# Reading the interface of a minibinder for ribosomal protein uS9

A phenylalanine on a helix of small ribosomal subunit protein uS9 offered an aromatic face to the starting design, a 63-residue minibinder with two helices. Nothing was tested at the bench: all structures and binding effects were computed.

Target: MERIHATGRRKKSIARLFISKGKSEININSKSFEEYFPTAVSQFKLLQPLNLTNNLDQYSININVVGGGVNGQVEAIRLALAKALCVLNEENRKILKPDGLLTRDSRNVERKKYGRKKARKKFQFSKR

Starting binder: DEEEEIEEELEELKEFYRQNVRIKERLKRESSSSSEEKSRIISAEIFLKKIEAAIRKLEKKLQ

Here is the predicted structure of the unmutated complex.
């Protein structure tokens, strides 16, 4: 079928992703994704959009990424992949959007900005 | 050092695991009876098992 192109950006990282039908593989900058990102967490993050949409092992995915560090590149690629999946089938948007995979920065906007205290507790606001 | 790097990766992986538990729970709440939606829940469960296995592997390295 057709080859789909999408881009994603996170911090200084820019990812360009091409997805097509064919042998199932994921290559980043001419290396396998496991070779390019050796940690398990990076690998799982890259696979997450494919797993959520039941598209694992179905596509040939080729990625060119530049700039930034490992975390920025992983996030840029994940965003590009999510966008490409939406082009492939717009129903994937309903699956990917609620979990923040279509925004550039969707960390834990919820509960928990409290999870990392910024103010040390020399002086609590609640005392007043 | 190498133990510190493993601990950092483990912390990130556990946080990612928790995020994916929340995703699975959302899929269950919003699921109709369609086979496609059931398949996504199953895929989320398999994904979580793979993440859990990676967590266990890192934890063994710290022992």

That residue, target Phe44, met Phe16 on binder helix 1 and Phe47, Lys50, Ile51 and Ala54 on helix 2. Each mutant was built on and compared with the reference, the best design so far. All mutations were in the binder.

## Mutant 1

Under Arg26→Lys, predicted affinity moved downward. On helix 1, arginine had lain against target Pro98 and formed a salt bridge with Asp99. Lysine kept the charge but neither contact, perhaps lacking the reach of arginine's broad guanidinium group. Binder Ser39 also lost its hydrogen bond to target Asn54.

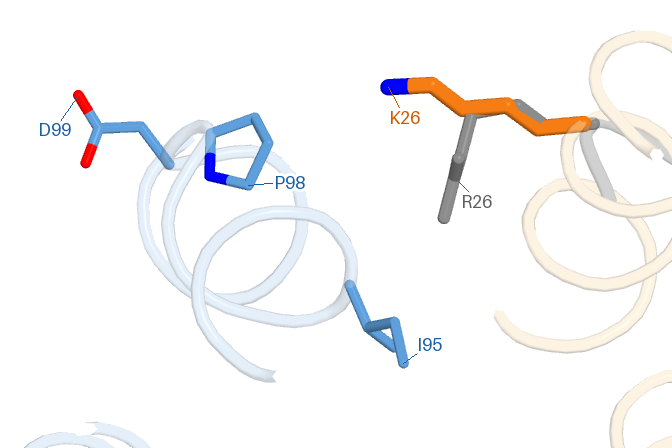
Arg26→Lys near target Pro98 and Asp99, with the old side chain gray, the new one orange and target residues blue. Only one of the repeated predictions is pictured each time, with dashes for its possible hydrogen bonds; the description keeps to bonds found in a majority of the models.

## Mutant 2

As a result of Glu9→Lys + Leu13→Ile + Arg26→Val + Phe47→Tyr, much predicted affinity was lost. The original residues had engaged target Thr39 and Ala40, Val41, Pro98 and Asp99, and the Phe44 patch, respectively. The mutant could not be placed reliably on the target, leaving the cause unresolved.

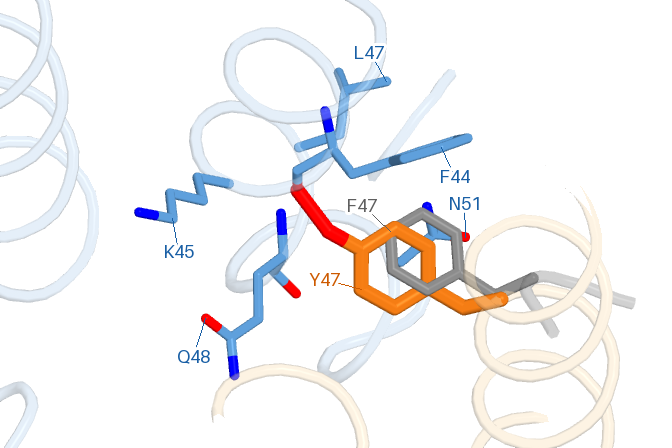
Phe47→Tyr beside target Phe44, Leu47, Gln48 and Asn51.

## Mutant 3

Predicted binding after Glu9→Ile + Glu36→Val + Lys50→Leu + Ile51→Phe was far weaker. Isoleucine could not reproduce Glu9's hydrogen bond to the target Ala40 backbone, and two neighbors of Phe44 changed shape. With no trustworthy bound arrangement, these remained only possible causes.

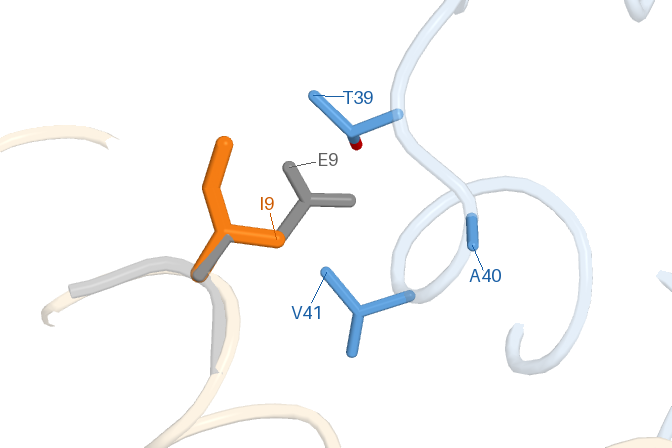
Glu9→Ile, overlaid on the earlier design's pose, near target Thr39, Ala40 and Val41.

## Mutant 4

With Glu8→Arg + Leu27→Met + Ser43→Ala + Ile51→Met, predicted binding improved, and this mutant became the reference. On helix 2, Ala43 gave up serine's hydrogen bond to target Asn54 but kept the backbone bond to Asn51. Met51 still rested on target Phe44, where its flexible chain may have fitted better. Position 8 stayed off the target, and position 27 still grazed Leu52. Binder Arg40 gained target Thr53, while Arg26 left Pro98. No single mutation could be credited.

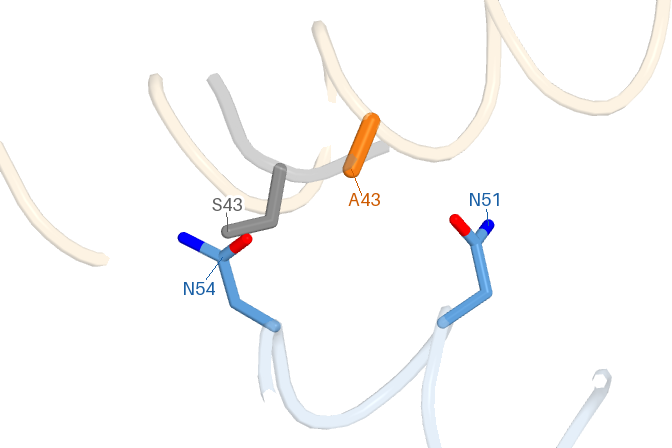
Ser43→Ala beside target Asn51 and Asn54.

## Mutant 5

Ile23→Tyr was predicted to bind more loosely than the reference. Isoleucine, on helix 1, had leaned on target Asp99. Tyrosine instead reached Leu52 and Pro98 and hydrogen-bonded to the Ile95 backbone. The added contacts did not help, possibly because the ring was too bulky here.

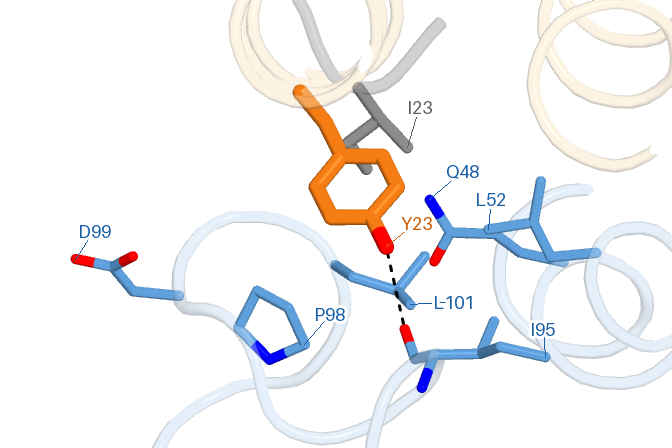
Ile23→Tyr among target Leu52, Ile95, Pro98 and Asp99.

## Mutant 6

Under Glu11→Asp + Lys14→Ala + Asn20→Asp + Phe47→Leu, modelled affinity fell sharply. Positions 11 and 14 lay clear of the target, and Asp20 preserved the hydrogen bond to target Gln48. Leu47 retained target Phe44 and Asn51 but lost Leu47 and Gln48, suggesting that a smaller side chain could not span the patch.

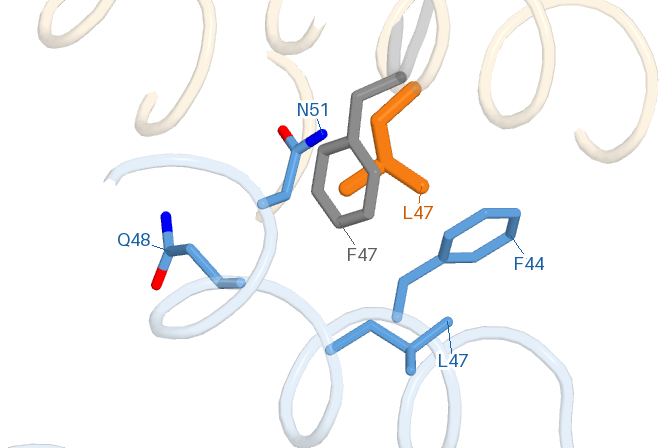
Phe47→Leu facing target Phe44, Leu47, Gln48 and Asn51.

## Mutant 7

Leu13→Asn + Phe16→Leu + Tyr17→Phe + Phe47→Leu cost a great deal of predicted affinity. Polar Asn13 kept target Val41 but lost Phe44. Leu16 traded target Gln48 for Val41, binder Leu47 again covered less surface, and position 17 made no lasting contact. Thinning the hydrophobic cover around Phe44 was a plausible cause.

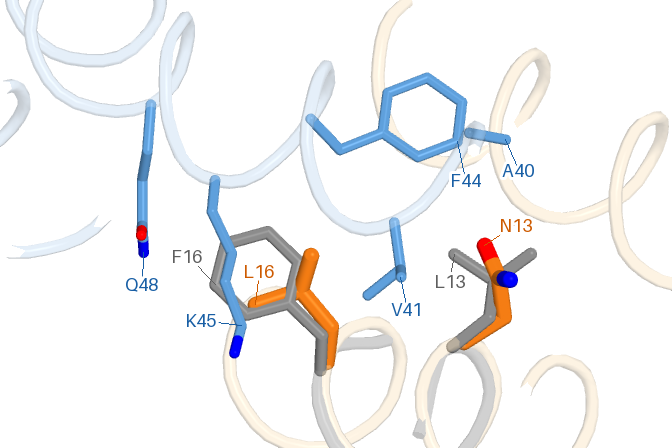
Phe16→Leu and Leu13→Asn near target Val41, Phe44, Lys45 and Gln48.

## Mutant 8

Computed binding after Phe16→Tyr + Arg18→His + Met27→Leu + Ala43→Gln was much weaker. Tyr16 kept target Phe44 and Lys45, added Val41 and hydrogen-bonded to Gln48. The other mutated positions kept their roles, though binder Arg40 left target Thr53. These contacts did not explain so large a drop.

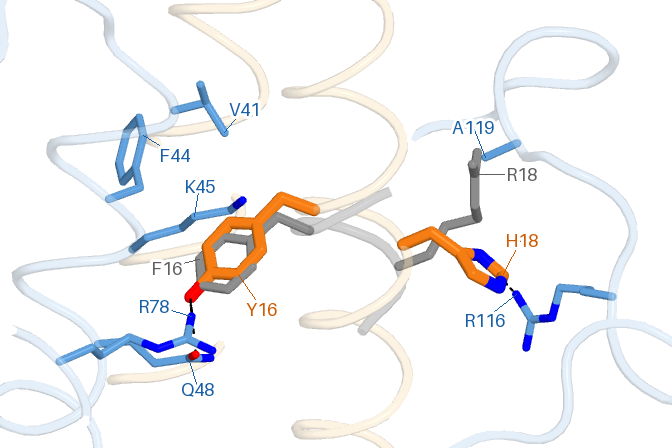
Phe16→Tyr and Arg18→His, with target residues including Val41, Phe44, Lys45 and Gln48.

## Mutant 9

With Glu12→Ala + Ala44→Pro + Glu52→Asp + Ile55→Leu, predicted binding deteriorated greatly. Ala12 still touched target Val41, and positions 52 and 55 were uninvolved. Proline, which lacks the backbone NH that a helix needs, may have distorted helix 2 beside target Asn51.

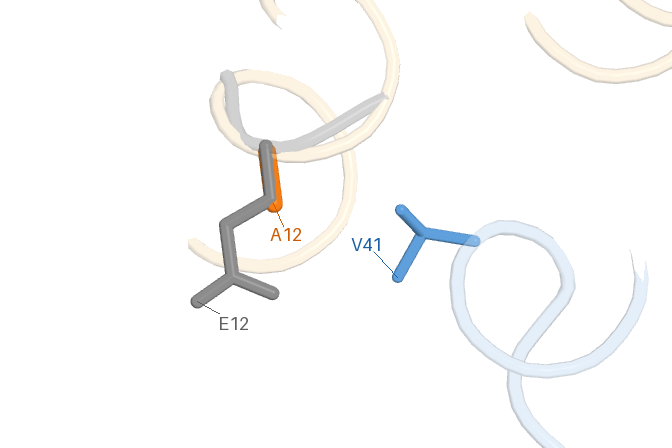
Glu12→Ala next to target Val41.

## Mutant 10

Asp1→Ser was predicted to bind more tightly and became the reference. Neither residue engaged the target from this terminal loop, so the effect was presumably indirect. Binder Arg18 now lay against target Phe123, and Lys49 approached the like-charged Arg128. In this model, binder Tyr17 and Glu52 also met the target's C-terminal tail.

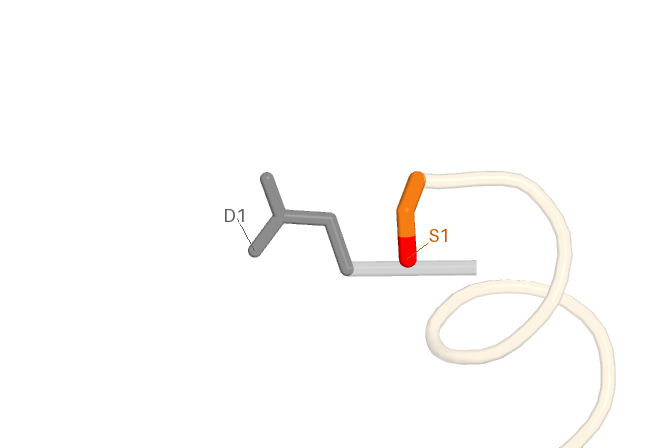
Asp1→Ser, with no target residue close enough to draw.

## Mutant 11

Under Ser39→Met, predicted affinity hardly moved, and the reference stayed. Both side chains merely brushed target Asn54 from helix 2, so the longer one apparently found nothing to grip.

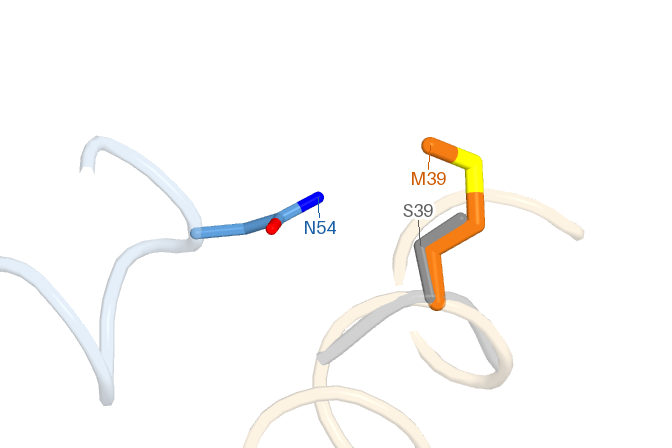
Ser39→Met near target Asn54.

## Mutant 12

As a result of Glu9→Ser + Tyr17→Ile + Arg22→Ile + Ile23→His, expected affinity dropped steeply. Ser9 lost target Thr39 and Ala40. Ile17 lost tyrosine's packing on target Phe123 and Phe125 and its bond to the Ser126 backbone, and Ile22 could not replace the salt bridge to Glu110. His23 gained target Leu52 and a hydrogen bond to Asp99, but the binder shifted, with several helix 1 anchors gone.

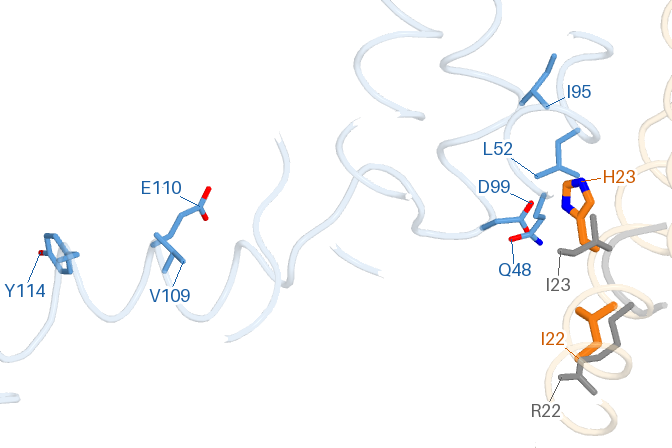
Ile23→His and Arg22→Ile near target Leu52, Asp99 and Glu110.

## Mutant 13

Predicted binding after Leu13→Ile + Ile23→Thr + Arg26→Gln + Arg40→Lys was far weaker. Ile13 kept target Val41 and Phe44, and Thr23 hydrogen-bonded to Asp99. Neutral Gln26, however, lost the Asp99 salt bridge, echoing mutant 1, and Lys40 held target Ile95 but not Thr53. The binder moved, and its Lys14 and Tyr17 lost their packing on the tail.

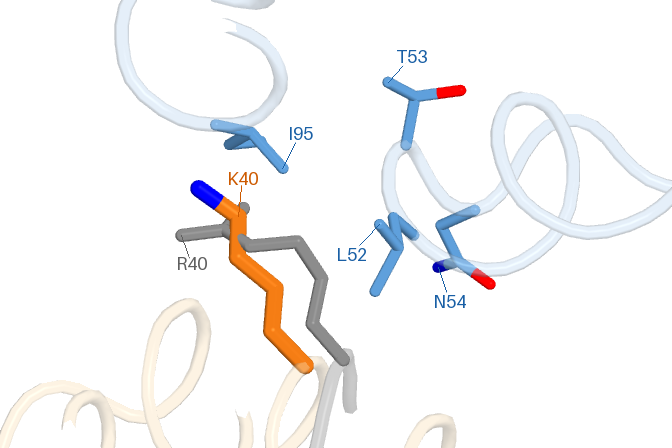
Arg40→Lys beside target Thr53 and Ile95.

## Mutant 14

With Arg22→Glu + Ala43→Tyr + Glu52→Asp + Ala54→Val, modelled binding worsened severely. Glu22 lost the salt bridge, as expected for an acid facing target Glu110, and the shorter Asp52 no longer reached Phe125. Tyr43 gained a hydrogen bond to target Asn54 and Val54 stayed on Phe44, yet the binder again slid off the tail's aromatic rings.

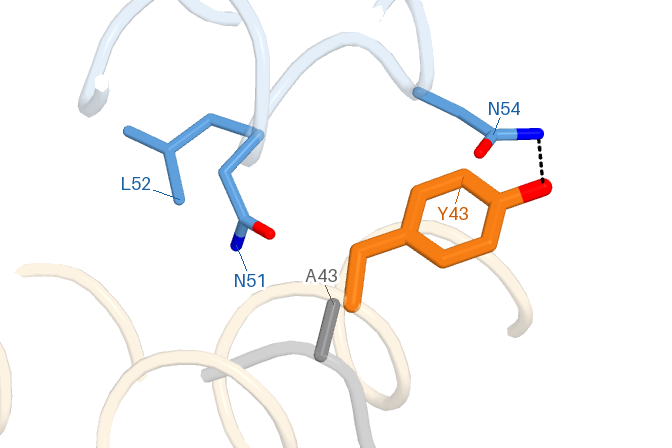
Ala43→Tyr near target Asn51, Leu52 and Asn54.

## Mutant 15

Met27→Phe was probably indistinguishable from the reference in predicted binding and was not kept. The ring settled against target Leu52 and Ile95, where methionine had only grazed Leu52. Binder Arg40 lost target Thr53, perhaps offsetting that gain.

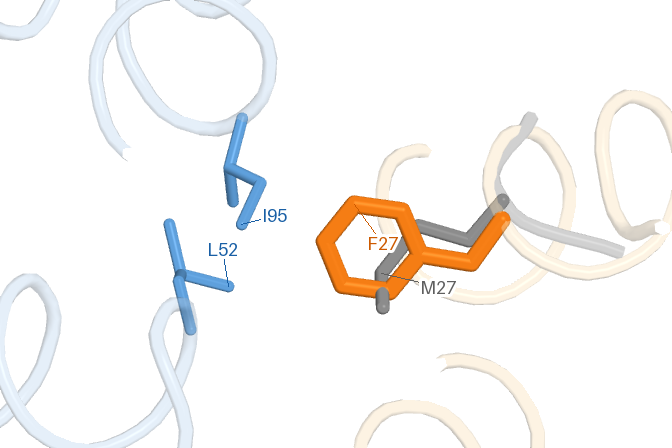
Met27→Phe against target Leu52 and Ile95.

## Mutant 16

Under Gln19→Glu + Ser32→Gly + Glu37→Asp + Lys49→Arg, computed affinity held steady, and the reference stayed. Position 19 exchanged a faint contact with target Glu110 for one with Gln48, while positions 32 and 37 remained off the interface. Arg49, like lysine, kept a positive charge against target Arg128.

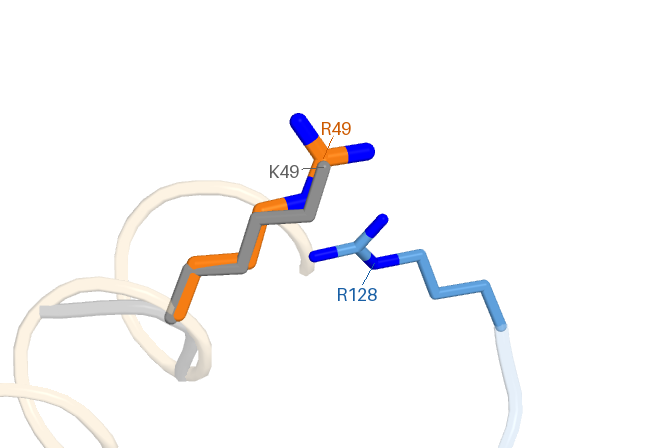
Lys49→Arg beside target Arg128.

## Mutant 17

With Lys49→Arg alone, predicted affinity was neither gained nor lost, and the mutation was not kept. This time arginine only skimmed target Ser126 and Arg128, suggesting that close contact from this helix 2 position mattered little.

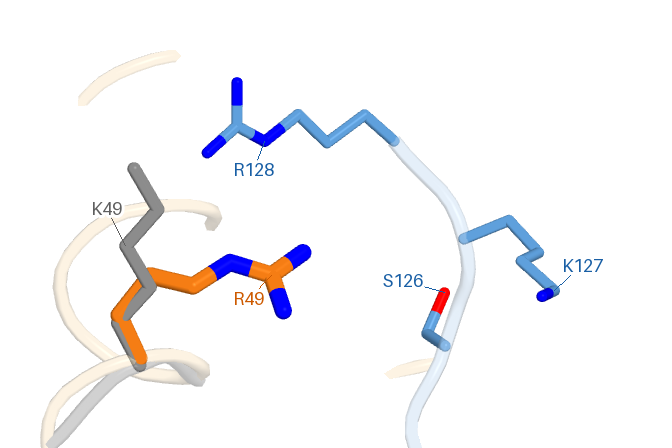
Lys49→Arg near target Ser126, Lys127 and Arg128.

## What the target wants

The best design was mutant 10, carrying Asp1→Ser + Glu8→Arg + Leu27→Met + Ser43→Ala + Ile51→Met. It was predicted to bind far better than the start, with a confidently modelled interface.

Final binder: SEEEEIERELEELKEFYRQNVRIKERMKRESSSSSEEKSRIIAAEIFLKKMEAAIRKLEKKLQ

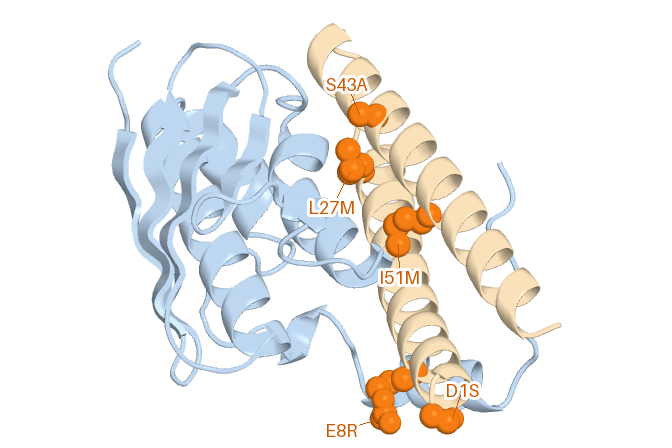
The final complex, with the target pale blue, the binder pale orange and side chains that differ from the start as orange spheres.

The predictions favored hydrophobic cover around target Phe44, from binder Leu13, Phe16, Phe47 and Met51. Around it, they favored binder Glu9 bonding to target Ala40, Asn20 to Gln48, and arginines at 22 and 26 pairing with Glu110 and Asp99. Binder Tyr17 supplied an aromatic partner for target Phe123 and Phe125. Most of these preferences were inferred from combined mutations, whereas Arg26 and Ile23 each outperformed a lone replacement.

Binder positions 27, 39 and 49 tolerated the single swaps tried. The predictions argued against lysine at 26 and tyrosine at 23 and, less directly, against shrinking the phenylalanines, enlarging Ala43 or placing proline in helix 2.